The target was a ParE-like toxin domain-containing protein: MSQRSQTLTEGLVAPVNVPEPYRRKAVRQLTLFRCGKNNFTRITANGADYLKIDIGLFWRLLSKNSGKDWELMTHERYSKAIWK

The starting binder was a nanobody (VHH), numbered here sequentially along its chain: QVQLQESGGGLVQPGGSLRLSCAASGFSIRDYDMYWVRQAPEKGLEWVSTIEYVLGILYYKDSVKGRFTVSRDNAKNTLYLQMNSLKPEDAAQYYCATLLLSRGRYYSYRGQGTQVTVSS

In silico complex, binder last:
């Protein structure tokens, strides 16, 4: 089964099966980012630039376009994206 | 100055075991997440495992869970990958890798790799 996505808020997509506490935390952290909080990590890997925000141990927010759009994903999907 | 040197690869039969080592210099592995990645011929890089530096949380690609164990020895500045129950699909050049901080940004580094060959 392909994984379906949902929009959690403007510029943030996530899988439909993300547990509610992690959806809430992701929206909160993105709001803080947009208010200027330094809650992210800048990464250059495999010729691409990313921003990352940790959402607990097993979830990640990733932006491939300098913080305009974000995707909430599992740690495994994040690691595959960084090390492709 | 930064250097990652992998070793311990070789030829093994299906079901066999190997232990890879990665000696790091120019930075302290206690301060950074460390990764194992691999590349089979004519394929892209594939993430295998991570050890997170703050709490030592271990992450594994689904297909290697229960068979591979990542670990580190901070005093020796060395990362390890214990690979058990090896399968033909595990054959690849294995690299240790990290993201190092420079001027507010993390940059990727990896070593030269060590070859793992699995043949019956």
């Amino acid at each position: 089964m392909s994984q379906r996505s949902q929009t959690l808020t403007e510029g943030l997509v996530a899988p439909v099966n993300v547990p509610e506490p992690y959806r809430r935390k992701a929206v909160r952290q993105l709001t803080l980012f947009r208010c200027g909080k330094n809650n992210f990590t800048r990464i250059t890997a495999n010729g691409a630039d990313y921003l990352k925000i940790d959402i607990g141990l097993f979830w990640r927010l990733l932006s491939k376009n300098s913080g305009k759009d974000w995707e909430l994903m599992t740690h495994e999907r994040y690691s595959k994206a960084i090390w492709k | 100055q930064v250097q990652l040197q992998e070793s311990g690869g070789g030829l093994v039969q299906p079901g066999g075991s190997l232990r890879l080592s990665c000696a790091a210099s120019g930075f302290s592995i206690r301060d950074y997440d460390m990764y194992w990645v691999r590349q089979a011929p004519e394929k892209g890089l594939e993430w295998v495992s991570t050890i997170e530096y703050v709490l030592g949380i271990l992450y594994y690609k689904d297909s290697v869970k229960g068979r591979f164990t990542v670990s580190r020895d901070n005093a020796k500045n060395t990362l390890y990958l214990q690979m058990n129950s090896l399968k033909p699909e595990d054959a690849a050049q294995y690299y240790c890798a990290t993201l190092l901080l420079s001027r507010g940004r993390y940059y990727s580094y990896r070593g030269q790799g060590t070859q793992v060959t699995v043949s019956s």

All structures and binding outcomes below were computed predictions, not measurements.

The first variant carried T98->R in CDR3, where the threonine only grazed target W83. The mutation was predicted to be severely detrimental to binding, so the starting design remained the reference, the best binder so far. No reliable complex emerged, perhaps because a long, charged side chain could not be accommodated there.

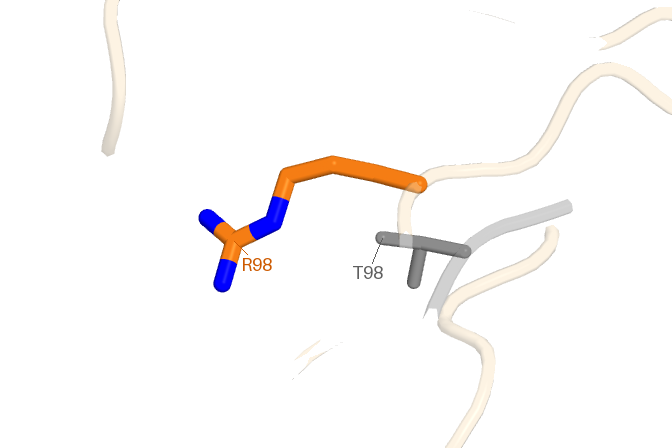
T98->R, with no target residue near enough to draw; close-ups show old side chains in gray, new ones in orange and target residues in blue. Here and below, any dashes link polar atoms that lie close in one sampled model; the description keeps to bonds found in a majority of the models.

Y107->R replaced a CDR3 tyrosine that rested against target T44. Set against the reference, its predicted binding was superior, and it became the new reference. The arginine hardly reached T44, but binder R105 gained packing against target I43 and T44, so the benefit may have been indirect.

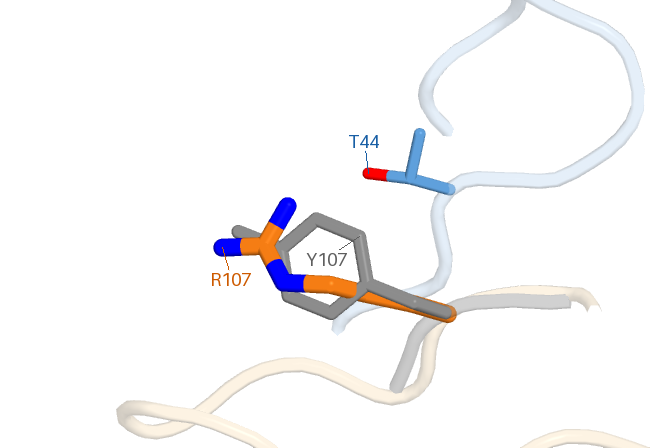
Y107->R beside target T44.

I57->L changed a CDR2 residue that had no persistent target contact in the reference. Modelled binding deteriorated, and the isoleucine stayed. The new leucine did lie against the target's L57, so the contacts did not explain the loss.

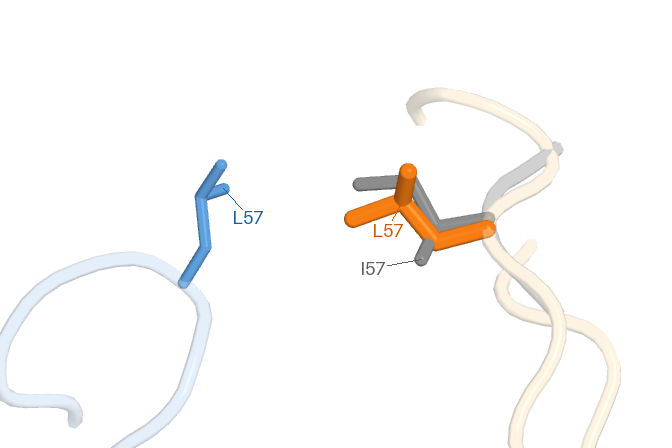
Binder I57->L beside target L57.

S108->G removed a CDR3 side chain. The serine paired backbones with target T44, packed against A45 and W83, and hydrogen-bonded to the N46 backbone. This variant was dropped, with far worse predicted binding. Glycine kept only the backbone pairing, while binder W47 lost its packing with target W83 and binder D62 its backbone hydrogen bond to target E76. The serine side chain probably helped seat the whole interface.

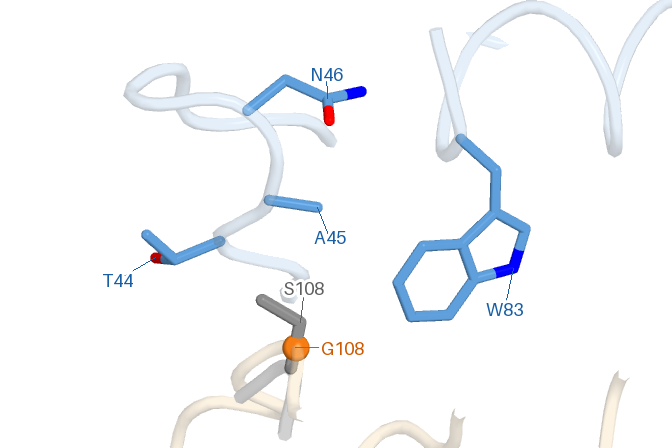
S108->G with target T44, A45, N46 and W83.

S28->L in CDR1 and E52->R in CDR2 altered two residues without lasting target contacts. Together they were predicted to be strongly beneficial, and both entered the reference. L28 remained uninvolved, whereas R52 hydrogen-bonded to the backbone of target L57 and lay against H75, despite the nearby positive charge of target R60. Binder Y59 shifted from target L57 and F58 to E76, binder I57 met target F58, and binder T50 gained a hydrogen bond to target S79. R52 looked the likelier cause, though this pair alone could not establish that.

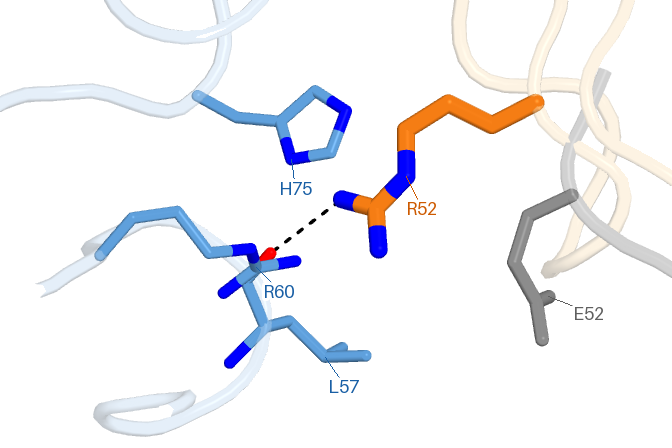
E52->R with target L57, R60 and H75.

R52->E put glutamate back in place of the arginine contacting target L57 and H75, while retaining binder L28. Its computed binding was far inferior to that of the reference, which stood. Glutamate made no stable contact, binder Y59 slipped back, and binder T50 lost its hydrogen bond. This isolated R52 as a major contributor to the preceding gain.

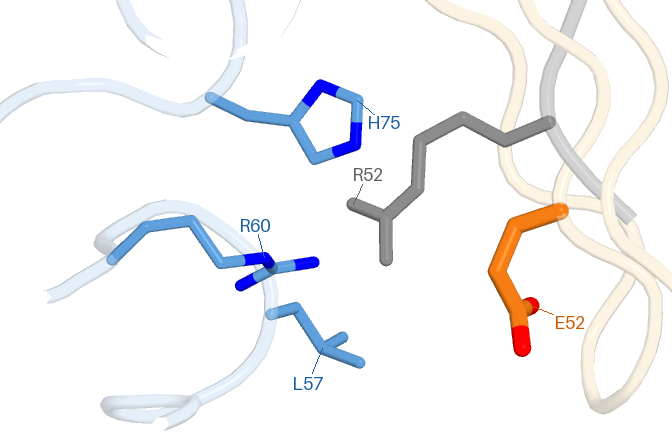
R52->E with target L57, R60 and H75.

T98->Y and L99->I changed CDR3 neighbours: T98 skimmed target W83, and L99 packed against target I43 and W83. Predicted binding deteriorated sharply, and neither was kept. With no dependable pose, crowding near W83 was only a guess, and neither mutation could be blamed individually.

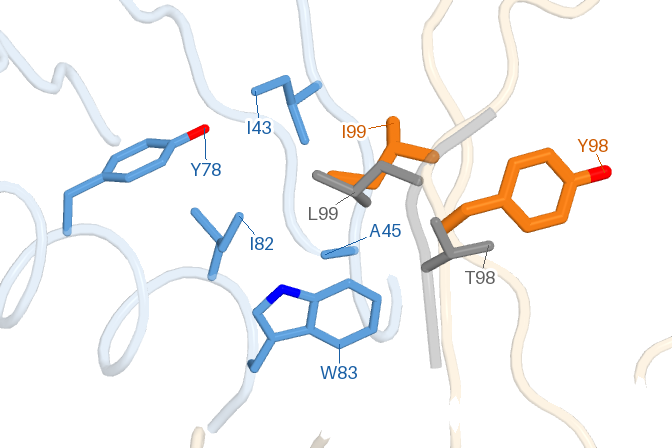
T98->Y and L99->I with target I43, A45, Y78, I82 and W83.

Y59->L replaced a CDR2 ring lying against target H75 and E76, and G104->L a CDR3 glycine just touching target R42. The pair was discarded, as it was expected to bind far worse. L59 held H75 but lost E76, and L104 gained nothing. Either the missing ring or the loss of glycine's backbone freedom could have been responsible.

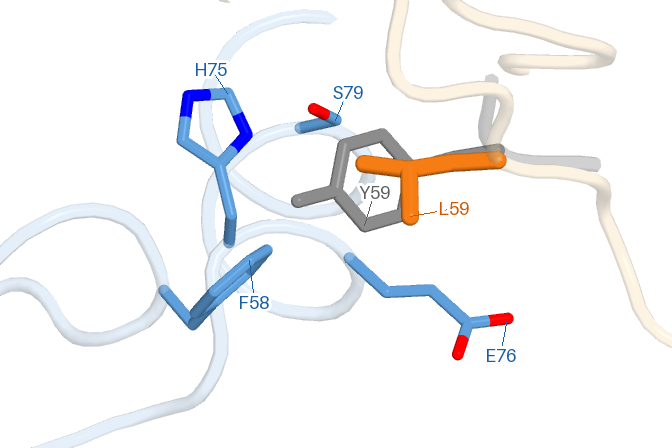
Y59->L with target F58, H75, E76 and S79.

R52->T and R103->G removed two arginines, the first engaging target L57 and H75, the second in CDR3 without a steady partner. The combination was predicted to be highly detrimental and was set aside. Neither new residue held the target, and binder T50, I57 and Y59 lost the contacts that had arrived with R52. Threonine was probably too short, although G103 may also have contributed.

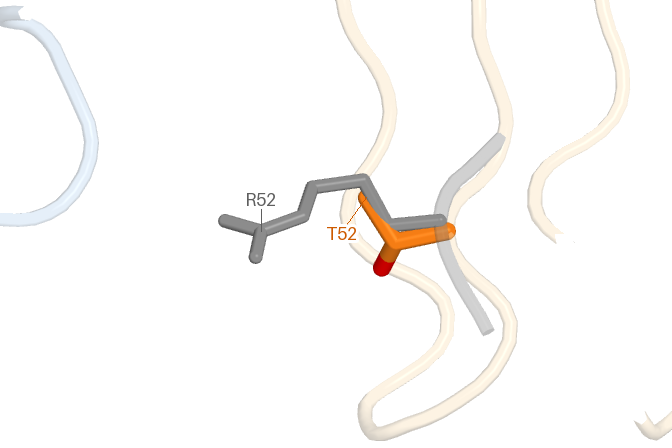
R52->T, with the old binder laid onto the new pose and no target residue near enough to draw.

R52->M put a long, uncharged side chain where arginine met target L57 and H75. Compared with the reference, modelled binding was inferior, so arginine stayed. Methionine preserved the H75 packing but not the hydrogen bond. The loss was milder than with glutamate, suggesting that both reach and hydrogen-bond donation mattered.

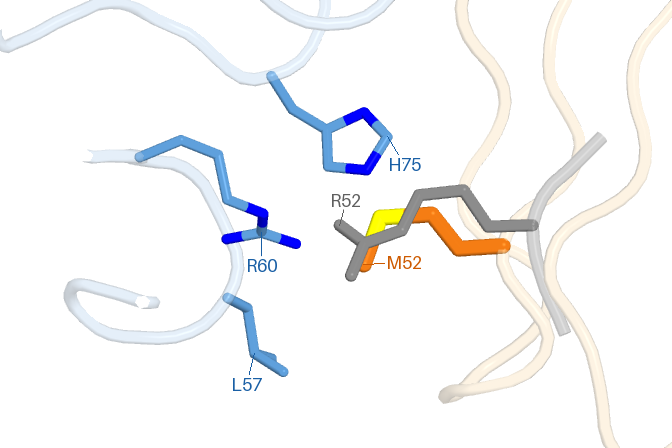
R52->M with target L57, R60 and H75.

L99->D introduced a carboxylate where the CDR3 leucine sat against target I43 and W83. Computed binding fell steeply, and leucine was retained. The binder adopted a different pose, with D99 only brushing target K25, G56 and L57. Burying a charge against the original hydrophobic patch was presumably too costly.

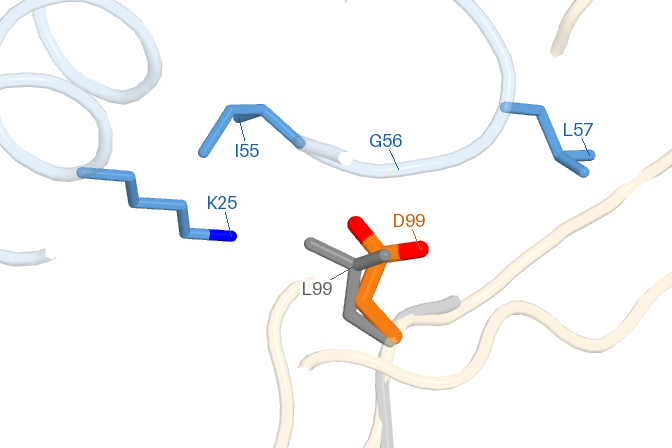
L99->D with target K25, I55, G56 and L57, the old binder laid onto the new pose.

L101->P changed a CDR3 residue with no consistent target contact. This was a keeper, predicted to bind better, and it became the reference. Proline made no steady contact either, but binder L99 now also reached target I82. Its ring may have restrained the loop in a favorable shape.

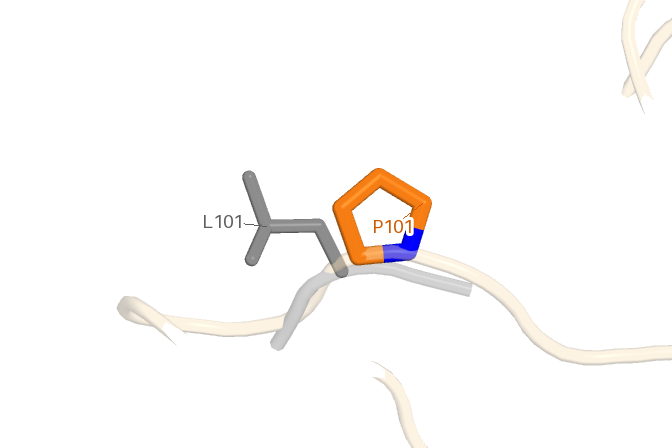
L101->P, with no target residue near enough to draw.

S108->N exchanged the serine contacting target T44, A45, N46 and W83 for a larger polar residue. It was predicted to harm binding greatly and was not kept. Asparagine retained the T44 pairing and W83 packing but lost A45 and N46. As with glycine, serine's small hydroxyl seemed hard to replace.

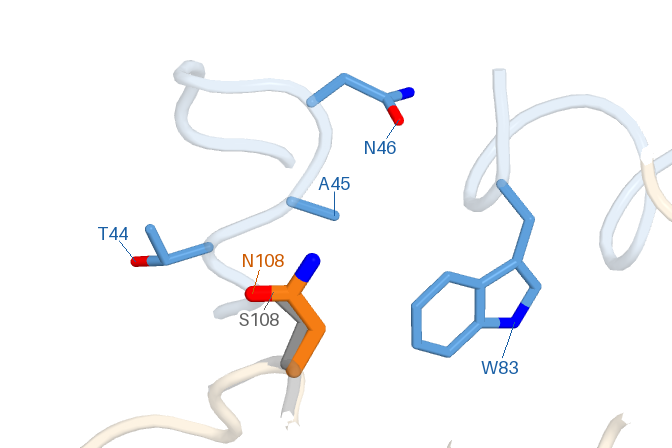
S108->N with target T44, A45, N46 and W83.

T98->L and S108->F put hydrophobic residues in place of the threonine grazing target W83 and the serine bonded to target T44 and N46. Predicted binding was far inferior, leaving the reference unchanged. No trustworthy pose was found. Excess bulk near W83 was plausible, but the two effects could not be separated.

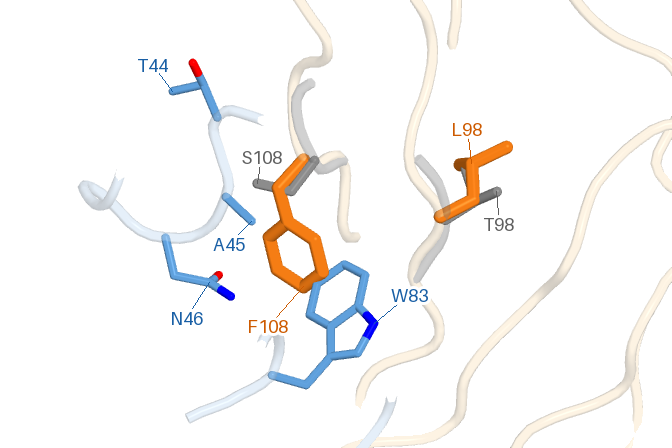
T98->L and S108->F with target T44, A45, N46 and W83, the variant laid onto the earlier design's pose.

R107->N and Y109->F altered CDR3 residues that lightly touched target T44 and W83, respectively. Modelled binding remained comparable, and the reference stood. Both replacements stayed peripheral, which probably explained the tolerance, although binder L99 lost its contact with target I82.

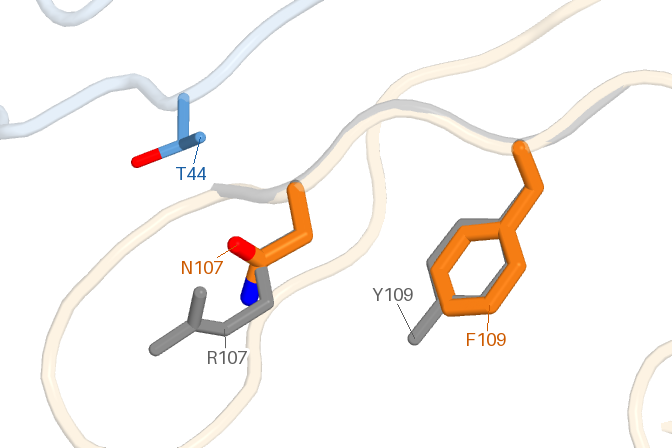
R107->N and Y109->F with target T44.

R107->Y restored the original tyrosine where arginine skimmed target T44. The prediction was neither gain nor loss, so arginine remained. Tyrosine packed against T44 again and binder R105 against target I43, while binder L99 lost target I82. Arginine's earlier advantage apparently depended on the surrounding sequence.

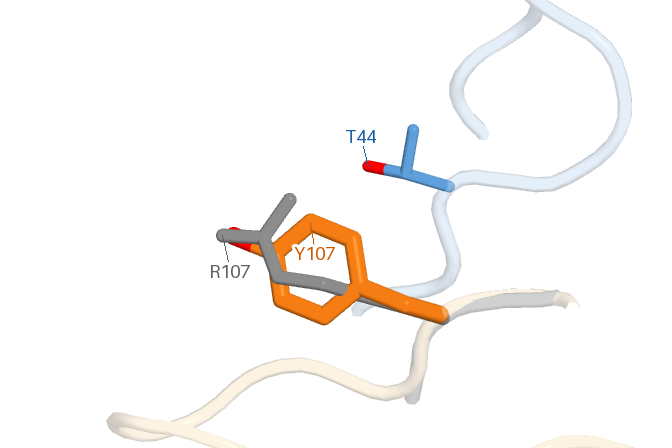
R107->Y beside target T44.

Y59->M and S108->L replaced the tyrosine against target H75 and E76 and the serine tucked against target A45 and W83. Together they were predicted to be very detrimental and were rejected. The complex could not be placed with confidence. That fitted the earlier sensitivity of position 108, though losing the ring may also have mattered.

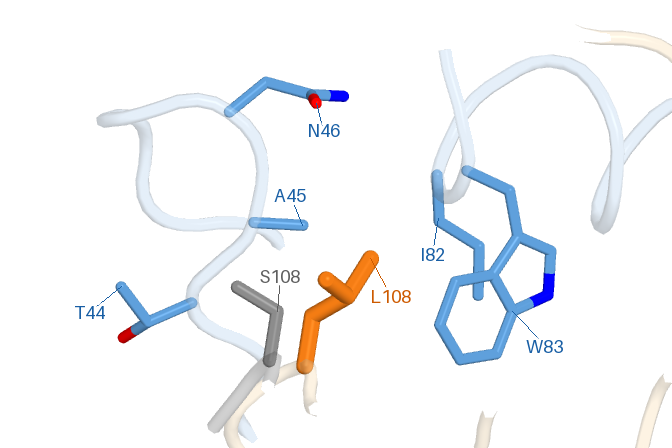
S108->L with target T44, A45, N46, I82 and W83.

I57->W changed the CDR2 residue lying against target L57 and F58, and Y106->T a CDR3 residue that packed against target T41 and paired backbones with R42 and T44. Computed binding was inferior to that of the reference, which was retained. W57 kept only F58, while T106 preserved the pairing and traded T41 for I43. Binder T50 and Y59 also lost their hold on the target helix, suggesting a displaced CDR2, though neither mutation was tested alone.

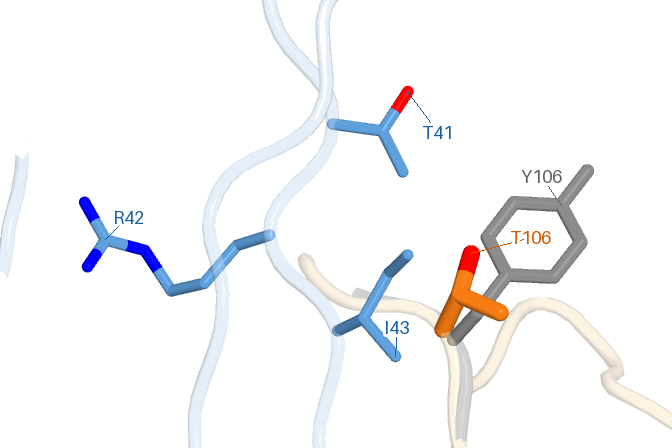
Y106->T with target T41, R42 and I43.

The best design overall carried S28->L, E52->R, L101->P and Y107->R, and was predicted to bind far better than the start, with a confidently modelled interface: QVQLQESGGGLVQPGGSLRLSCAASGFLIRDYDMYWVRQAPEKGLEWVSTIRYVLGILYYKDSVKGRFTVSRDNAKNTLYLQMNSLKPEDAAQYYCATLLPSRGRYRSYRGQGTQVTVSS

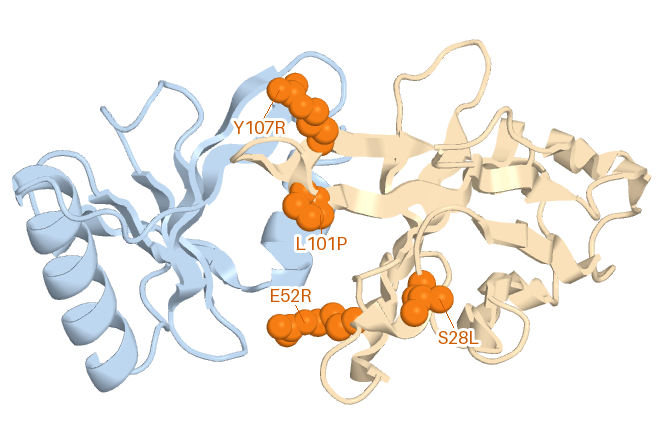
The final complex, with the target pale blue, the binder pale orange and side chains that differ from the start as orange spheres.

Against this target, the predictions favored a hydrophobic cradle for its W83, built from binder Y35, V37, L45, W47, A97 and L99. They also favored CDR3 backbone pairing with the target strand at R42 and T44, through binder Y106 and S108, with a small hydroxyl side chain at 108 and binder R105 forming a salt bridge to target D49. In CDR2 they preferred a long hydrogen-bond donor, arginine, at 52 to reach target L57 and H75, accompanied by binder T50, I57 and Y59. Proline at 101 appeared to help indirectly, while 107 and 109 tolerated the changes tried in the final background. The predictions argued against a negative charge at 52 or 99, any tested replacement of S108, and larger residues at 98, although only arginine was tried there alone.